# Mutating an antibody Fv against the ribonuclease P protein

The target was the ribonuclease P protein component from Rhizobiaceae, the small partner of the catalytic RNA that matures the 5′ ends of tRNAs. The site spanned a strand rich in basic residues, its adjoining loops and a neighboring helical surface with aromatic and acidic side chains.

Target sequence: MSEEDNKKPVGRLKSRSQFLVVRNGERRKGPLFLLEVLNRNDVTLIPRIGFTVTKKQGDAVRRNRIRRRLKEAVRLSAKKILKPGHDYVIIAKRDVLFASFEDLCTHFIERVN

Starting Fv: VH: EVQLVESGGGLVQPDGSLRLSCAVSGYSSKTYLDINWIRQTPGKGLEWVASVGSYGSTDYNPSVKGRITISRDGSKNTFYLQMNSLRAEDTAVYYCAKSAIKNGIEFLDVWGQGTLVTVSS VL: DIQLTQSPSSLSASVGDRVTITCRASKSVGNNGSNFLNWYQQKPGRAPKLLIYAASTLQSGVPSRFSGSGSGTDFTLTISSLQPEDFATYYCQQSLFDEYTFGQGTKVEIK

Predicted complex (target, then binder):
């Protein structure tokens, strides 16, 4: 059941320049990823989220699977917990492949809050 | 509370092999444990060797990659450091240490007492 | 590659002295209030023990005479009034990057 109208939409970070700006924000380590958080200081802006999986985490197939698992976990919970006016970047670790999906969602929520 | 005990150190010939163990006790849940091996040579500082993450991923210091393997025996809460092709510079006290994360910051909160590895010349 | 350089490498001090140790990182290990710089104490023949995490937060059970400060690349450990049990080697350590890195250590000795 989707409640899209009851929650603010969530945008995506896609350009290199957007990611570079967020790198100057707060960093929060978790077991499965590092989270970067940037307050843009304007609560009228929708929150945005981006994903980075470096080459050291595996080959292209593994990195794409990491991205897919993270995107799904975020899709289920991001509208509830991401703050307006904030940009987020998940810098993923290989353990994203091995954690249960429930654990992945739990760790994402814990790091945002 | 959480305790780590290393074992398996000793005297070994150059190019030999040795397996170190880190036994973990005193935790109340089968939640994840991130374990690190840190070594210290006499008169030198501390050097990170390898890590195994909560869900089984491993990372290694480039200086030891290819010669050292970290692993976990989940059924016994024991972690291993397999060391092959040992060299004189591998002579050190080897510690296992547990990672913790609080407020998004990672640190090594519990350390074992260490086990000495001596590679004879 | 990230290097942590501690200063001084060693020092001699008397009980009651104020001791300051610095740690400089070759690249930033924190920003905007997030500092991935930790301090450990090691007494001879013992394992290291965590003193301070996140640059300035005391670990449980650590005496308040220990304090930490700094951000980015420059960090300081201070012992406000040195006690006999504080003679040890102190290490800084960064935990932002995948490869944990330790400073070379600072030995604090009895004068």
């Amino acid at each position: 059941m989707s409640e899209e109208d009851n929650k603010k939409p969530v945008g995506r970070l896609k350009s290199r320049s957007q990611f570079l700006v967020v790198r100057n924000g707060e960093r929060r380590k978790g077991p499965l990823f590092l989270l970067e958080v940037l307050n843009r200081n304007d609560v009228t802006l929708i929150p945005r989220i981006g994903f980075t999986v470096t080459k050291k985490q595996g080959d292209a197939v593994r990195r794409n699977r990491i991205r897919r698992r993270l995107k799904e976990a975020v899709r289920l919970s991001a509208k509830k917990i991401l703050k307006p006016g904030h940009d987020y970047v998940i810098i993923a670790k290989r353990d994203v492949l091995f954690a249960s999906f429930e654990d992945l969602c739990t760790h994402f929520i814990e790091r945002v809050n | 509370e959480v305790q780590l005990v290393e074992s398996g150190g000793g005297l070994v010939q150059p190019d030999g092999s040795l397996r170190l163990s880190c036994a973990v006790s005193g935790y109340s849940s089968k939640t994840y444990l991130d374990i690190n091996w840190i070594r210290q040579t006499p008169g030198k500082g501390l050097e990170w060797v390898a890590s195994v993450g909560s869900y089984g991923s491993t990372d290694y210091n480039p200086s030891v990659k290819g010669r050292i393997t970290i692993s976990r025996d989940g059924s016994k809460n024991t972690f291993y450091l397999q060391m092959n092709s040992l060299r004189a510079e591998d002579t050190a006290v080897y510690y296992c240490a547990k990672s913790a994360i609080k407020n998004g910051i990672e640190f090594l909160d519990v350390w074992g007492q260490g086990t000495l590895v001596t590679v004879s010349s | 590659d990230i290097q942590l350089t501690q200063s001084p490498s060693s020092l001699s001090a008397s009980v009651g002295d104020r001791v300051t140790i610095t740690c400089r990182a070759s690249k930033s290990v924190g920003n905007n209030g997030s500092n991935f710089l930790n301090w450990y104490q090691q007494k001879p023949g013992r394992a290291p023990k965590l003193l301070i995490y996140a640059a300035s937060t005391l670990q449980s059970g650590v005496p308040s005479r220990f304090s930490g400060s700094g951000s980015g690349t420059d960090f300081t450990l201070t012992i406000s009034s040195l006690q006999p049990e504080d003679f040890a080697t102190y290490y800084c350590q960064q935990s932002l990057f995948d490869e944990y890195t330790f400073g070379q250590g600072t030995k604090v000795e009895i004068k």

All structures and binding outcomes here were predicted by computation, and none came from an experiment. Numbering is sequential along each chain. Binder residues carry HC (heavy chain) or LC (light chain), and unlabeled residues are the target's. Each round was compared with the reference, the best design up to that point.

## Round 1: HC G104H

HC Gly104, in CDR-H3, formed a backbone-to-backbone hydrogen bond with Lys29 on the target's strand. Replacing it with histidine was predicted to be very harmful.

The imidazole packed against Arg28 and Arg111, but the backbone bond disappeared, as did packing of HC Ile101 on Pro31 and HC Glu106 on Lys29. In this background, accommodating the ring probably disturbed the loop's fit.

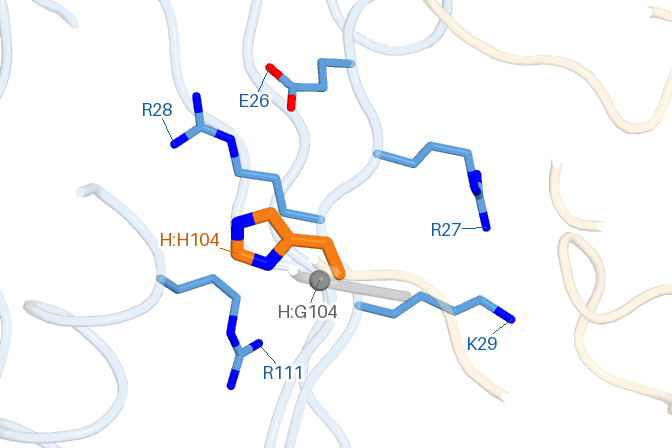
HC G104H near Arg28, Lys29 and Arg111, with the old side chain gray, the new one orange and target residues blue. Only one of the repeated predictions is pictured each time, with dashes for its possible hydrogen bonds; the description keeps to bonds found in a majority of the models.

## Round 2: HC Y32M/LC L96F

HC Tyr32 in CDR-H1 rested on Pro31, while LC Leu96 in CDR-L3 packed on Arg27 and Leu34 and hydrogen-bonded to Lys29 through its backbone. Predicted binding was sharply reduced.

The methionine found no steady partner. The phenylalanine gave up Leu34, and its backbone bonded to Arg27 instead, leaving Lys29 to LC Phe97. Either lost packing or this rearrangement could have been responsible.

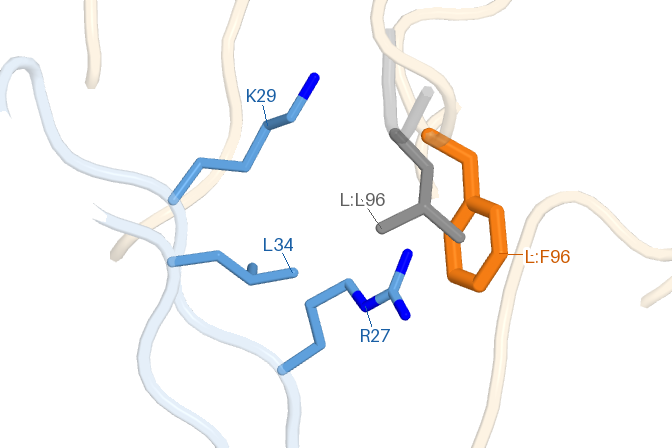
LC L96F with Arg27, Lys29 and Leu34.

## Round 3: HC S57T

HC Ser57 in CDR-H2 packed on Asp95 and Phe98 and bonded to Asp95 through both side chain and backbone. Threonine was predicted to be harmless, though no improvement.

It kept a hydrogen bond to Asp95 and added packing on Arg94, perhaps offsetting the lost backbone bonding from this loop to Asp95. Serine stayed in the reference.

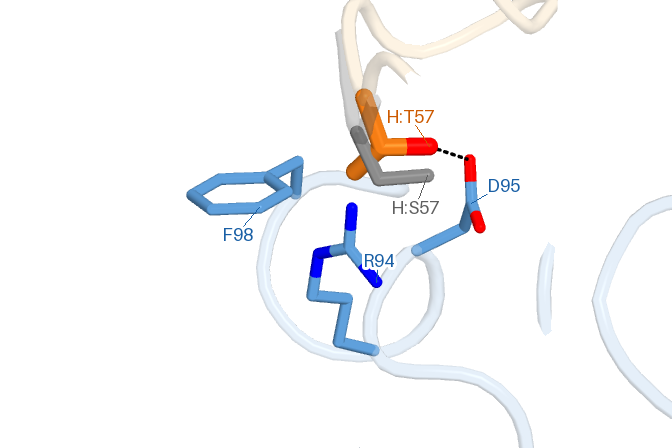
HC S57T beside Arg94, Asp95 and Phe98.

## Round 4: HC Y32H/LC F36Y

These mutations changed the HC ring on Pro31 and added a hydroxyl to LC Phe36, which lay against Arg27 and Lys29 from CDR-L1. The pair was computed to be highly unfavorable.

The complex could not be modelled with confidence, so the cause remained unclear.

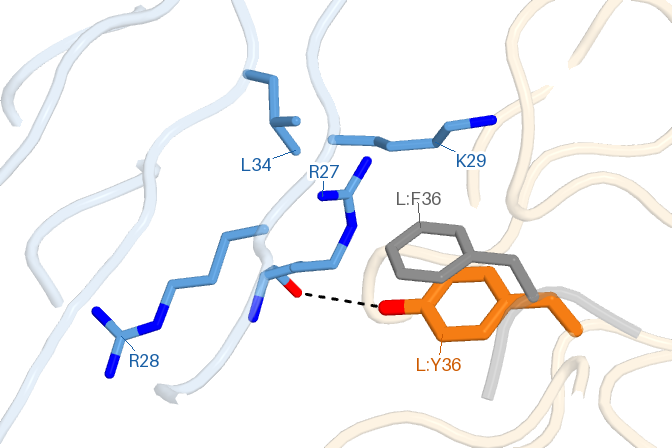
LC F36Y with Arg27, Arg28, Lys29 and Leu34.

## Round 5: LC S34W

LC Ser34 in CDR-L1 hydrogen-bonded to the backbone of Arg27. With tryptophan there, the predicted effect was strongly negative.

No reliable binding mode emerged. A bulky indole plausibly could not replace a small hydroxyl so close to the target's main chain.

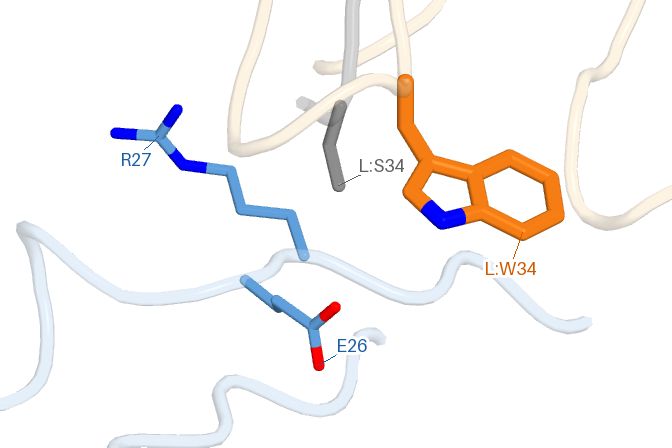
LC S34W next to Glu26 and Arg27.

## Round 6: HC I105G/LC N31G

HC Ile105 had no lasting target contact, and LC Asn31 only grazed Asn24, Gly25 and Glu26. The double mutant was inferior by the score.

HC Gly105 likewise stayed off the target, and LC Gly31 just brushed Gly25. These small differences explained little, although glycines may have loosened CDR-H3 and CDR-L1.

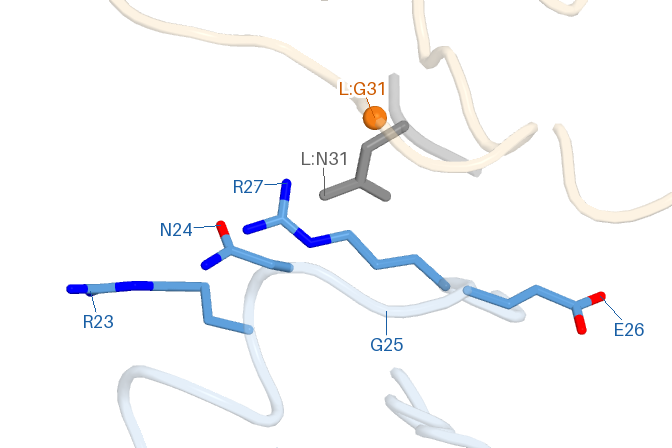
LC N31G near the target stretch from Arg23 to Arg27.

## Round 7: HC G56N/LC N32Y

HC Gly56 lightly touched Asp95, and LC Asn32 had no regular partner. Together the mutations were predicted to be very harmful.

The tyrosine packed on Gly25 and Glu26, while HC Asn56 still hardly reached Asp95. Next door, HC Tyr55 lost its backbone bond to Asp95, its packing on Asp103 and its hydrogen bond to His107. Disruption of CDR-H2 probably outweighed the LC gains.

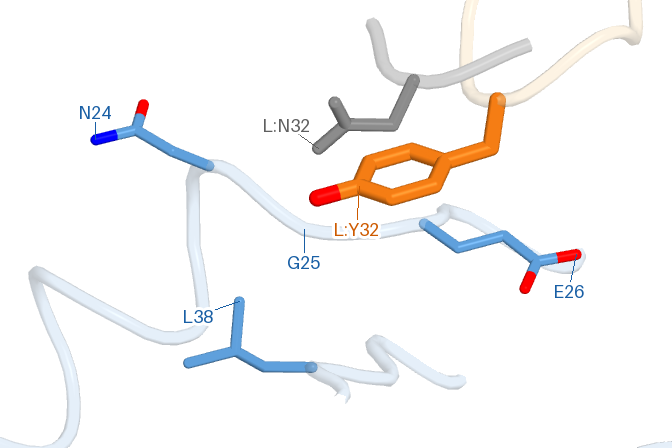
LC N32Y with Asn24, Gly25 and Glu26.

## Round 8: HC G56P/LC S34E

Proline replaced the HC glycine near Asp95, and glutamate replaced the LC serine bonded to Arg27. Predicted binding was greatly reduced.

The placement of the Fv was uncertain. Proline could have strained CDR-H2, or the new carboxylate could have been repelled by Glu26.

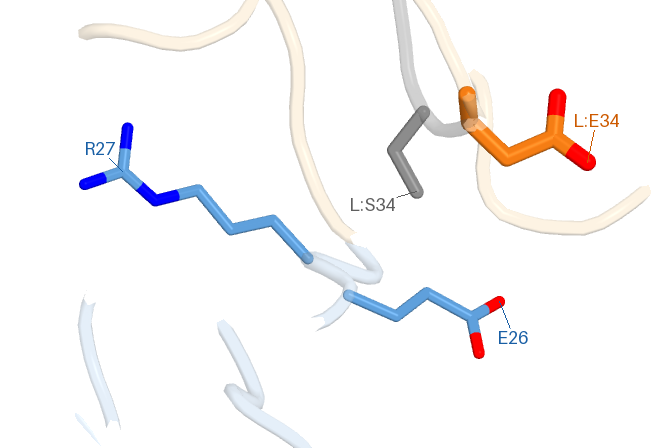
LC S34E laid onto the earlier design's pose, beside Glu26 and Arg27.

## Round 9: LC S95A

LC Ser95 in CDR-L3 bonded to Lys29 through its backbone. Removing its hydroxyl was computed to be unfavorable.

Alanine kept that bond, but HC Glu106 stopped packing on Lys29 and LC Ser34 released Arg27. The hydroxyl may have helped organize the surrounding loops.

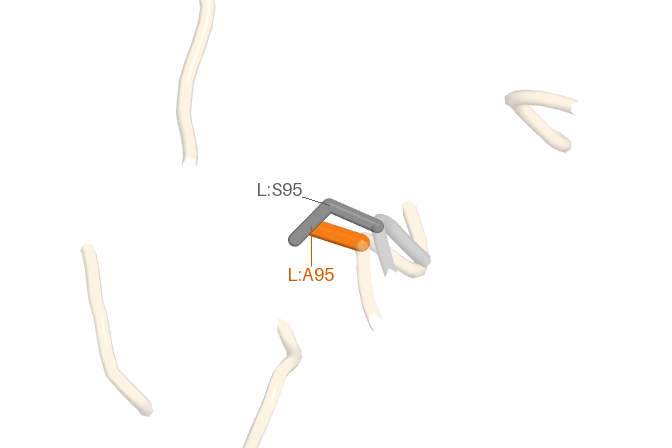
LC S95A, with no target residue close enough to be drawn.

## Round 10: HC S57A/LC G33R

HC Ser57 lay against Asp95 and Phe98, whereas LC Gly33 in CDR-L1 made no steady contact. Predicted binding was improved, and this variant became the reference.

The alanine packed on Arg94, Asp95 and Phe98 and kept the backbone bond to Asp95, which the backbones of HC Ser54 and HC Gly56 now also engaged. The arginine bonded to the Asn24 backbone and packed on Gly25 and Glu26. A snugger CDR-H2 and a longer LC reach could both have contributed, but neither mutation was tested alone.

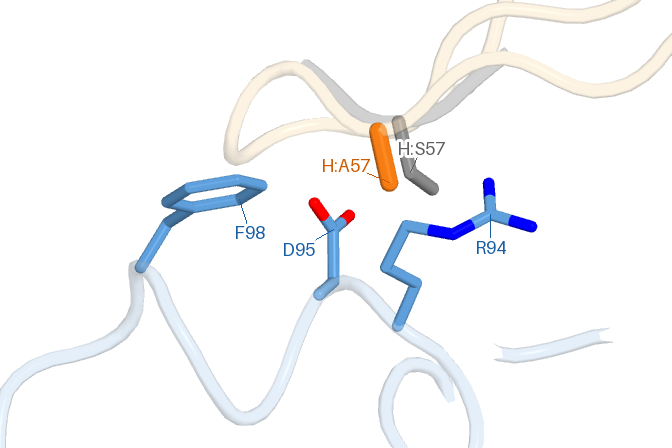
HC S57A with Arg94, Asp95 and Phe98.

## Round 11: HC Y32V

In the new reference, HC Tyr32 still packed on Pro31. The predicted effect of valine was negative.

Valine held no steady contact, and HC Asp59 switched its salt bridge from Arg94 to Lys56. As methionine had also failed to engage, the broad tyrosine ring seemed better suited here.

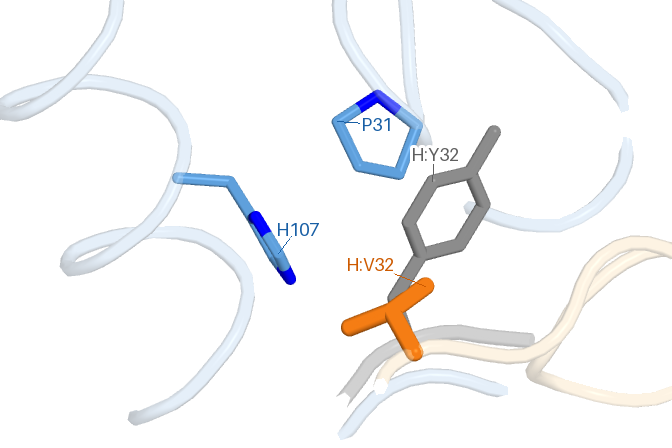
HC Y32V with Pro31 and His107.

## Round 12: HC G104H

The round 1 mutation returned, now alongside HC Ala57 and LC Arg33, again replacing the glycine bonded to Lys29. It was predicted to be helpful and was carried forward.

Histidine packed on Arg28 and Arg111 as before, but this time preserved the backbone bond to Lys29 and added a hydrogen bond to Arg111. The ring apparently paid off only when the main-chain pairing survived, which the round 10 mutations may have allowed.

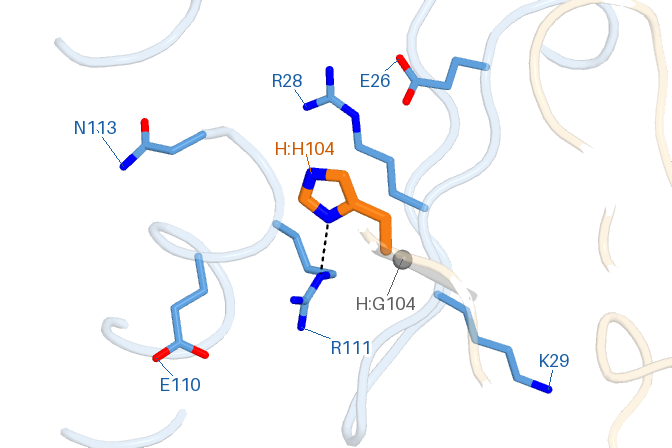
HC G104H among Arg28, Lys29, Glu110 and Arg111.

## Round 13: HC D59E

HC Asp59 in CDR-H2 made only marginal contact with Lys56 and Arg94. Predicted binding was essentially unchanged with glutamate, so aspartate stayed.

The longer side chain formed a salt bridge with Arg94. Aspartate made that bridge in some other models, so there may have been little to gain.

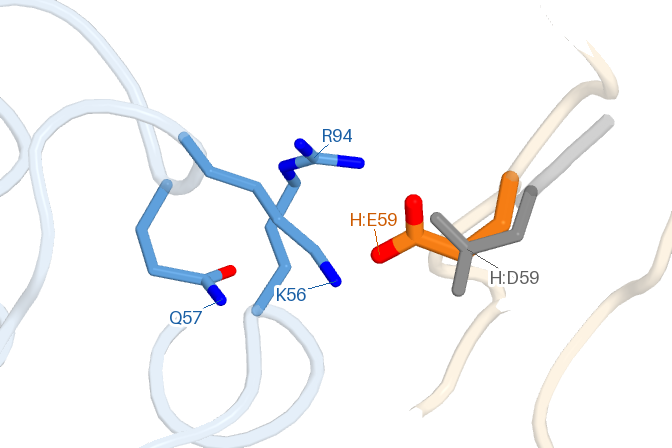
HC D59E near Lys56, Gln57 and Arg94.

## Round 14: HC I101F/K102L

In CDR-H3, HC Ile101 packed on Gly30 and Pro31, and HC Lys102 had no stable partner. The variant was superior by the score and became the reference.

Phenylalanine covered Lys29 as well as Gly30 and Pro31, while leucine stayed clear of the target. A flat ring likely suited the exposed glycine-proline stretch, although removing a positive charge near a basic surface could also have helped.

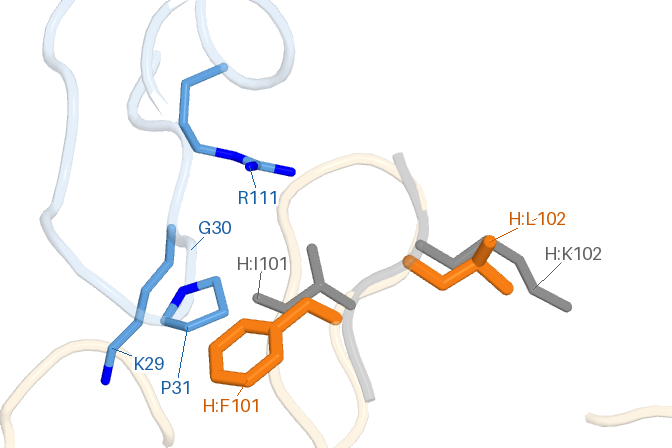
HC I101F/K102L with Lys29, Gly30, Pro31 and Arg111.

## Round 15: HC Y55N/LC S34R

HC Tyr55 packed on Leu32, Asp95, Phe98, Ala99 and Asp103, hydrogen-bonded to Asp103 and His107, and bonded to Asp95 through its backbone. LC Ser34 held the Arg27 backbone. Replacing both was computed to be highly unfavorable.

Asparagine retained only packing on Asp95 and Phe98. The arginine traded the Arg27 bond for a salt bridge with Glu26, but sat near the like charge of Arg28. Both changes could have been costly.

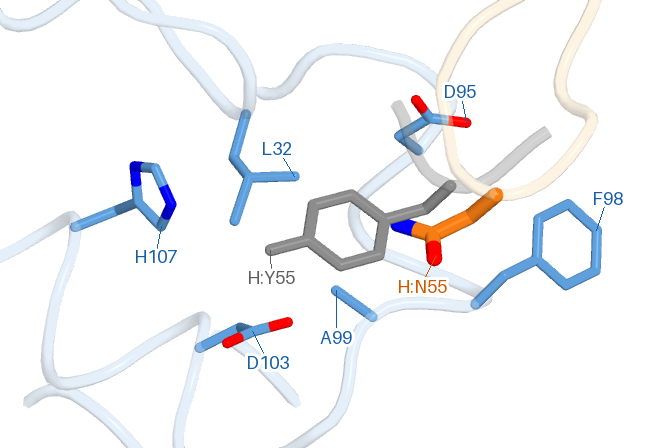
HC Y55N with Leu32, Asp95, Phe98, Asp103 and His107.

## Round 16: HC Y55S/A57F

This pair shrank HC Tyr55, which reached from Asp95 to His107, and enlarged HC Ala57, which sat on Arg94, Asp95 and Phe98. Predicted binding was severely reduced.

The Fv shifted. Serine touched only Asp95 and Phe98, phenylalanine packed on Lys56, Gln57 and Arg94, and the HC Ser54 and HC Gly56 backbones let go of Asp95. Moving the bulk along the loop probably unseated it.

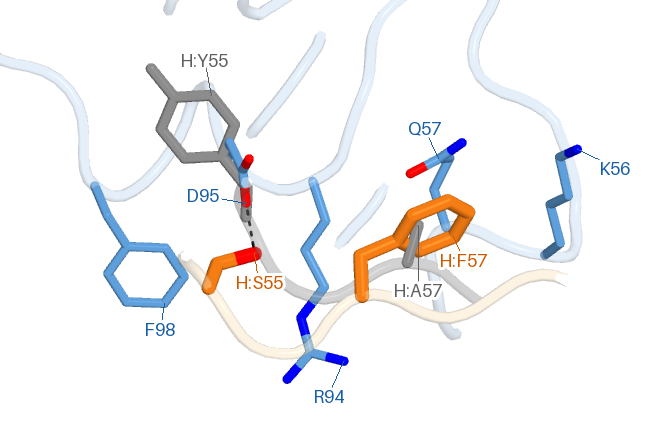
HC Y55S/A57F near Lys56, Gln57, Arg94, Asp95 and Phe98, with the old binder laid onto the new pose.

## The resulting design

The best design was that of round 14, carrying HC S57A/I101F/K102L/G104H and LC G33R. It was far superior to the start by the score, and its interface was modelled with confidence.

Final Fv: VH: EVQLVESGGGLVQPDGSLRLSCAVSGYSSKTYLDINWIRQTPGKGLEWVASVGSYGATDYNPSVKGRITISRDGSKNTFYLQMNSLRAEDTAVYYCAKSAFLNHIEFLDVWGQGTLVTVSS VL: DIQLTQSPSSLSASVGDRVTITCRASKSVGNNRSNFLNWYQQKPGRAPKLLIYAASTLQSGVPSRFSGSGSGTDFTLTISSLQPEDFATYYCQQSLFDEYTFGQGTKVEIK

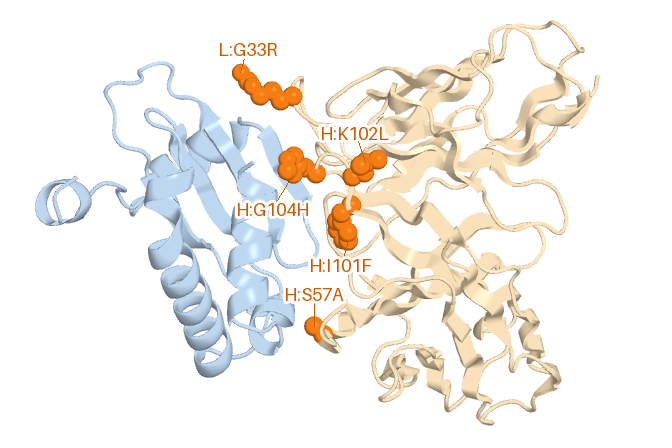
The final complex, with the target pale blue, the binder pale orange and side chains that differ from the start as orange spheres.

## What the target wants from a binder

On the helical surface, the predictions favored tyrosine at HC 55, packing around Phe98 and bonding to Asp103 and His107. They also favored glycine at HC 56 and a small residue at HC 57, with the loop's backbone gripping Asp95. Tyrosine was preferred at HC 32, and either acid served at HC 59.

Along the strand, the favored design combined backbone hydrogen bonds with packing from HC Phe101, LC Phe36 and LC Leu96, a salt bridge from HC Glu106 to Lys29, and LC Arg33 reaching Glu26. Serine was preferred at LC 34 and LC 95. Histidine at HC 104 was favored only where the backbone bond to Lys29 held.

The predictions argued against large or charged residues at LC 34, shrinking HC Tyr55 and crowding CDR-H2, although much of that evidence came from paired mutations. New contacts were generally not predicted to help when they displaced the established hydrogen bonds around Arg27, Lys29 and Asp95.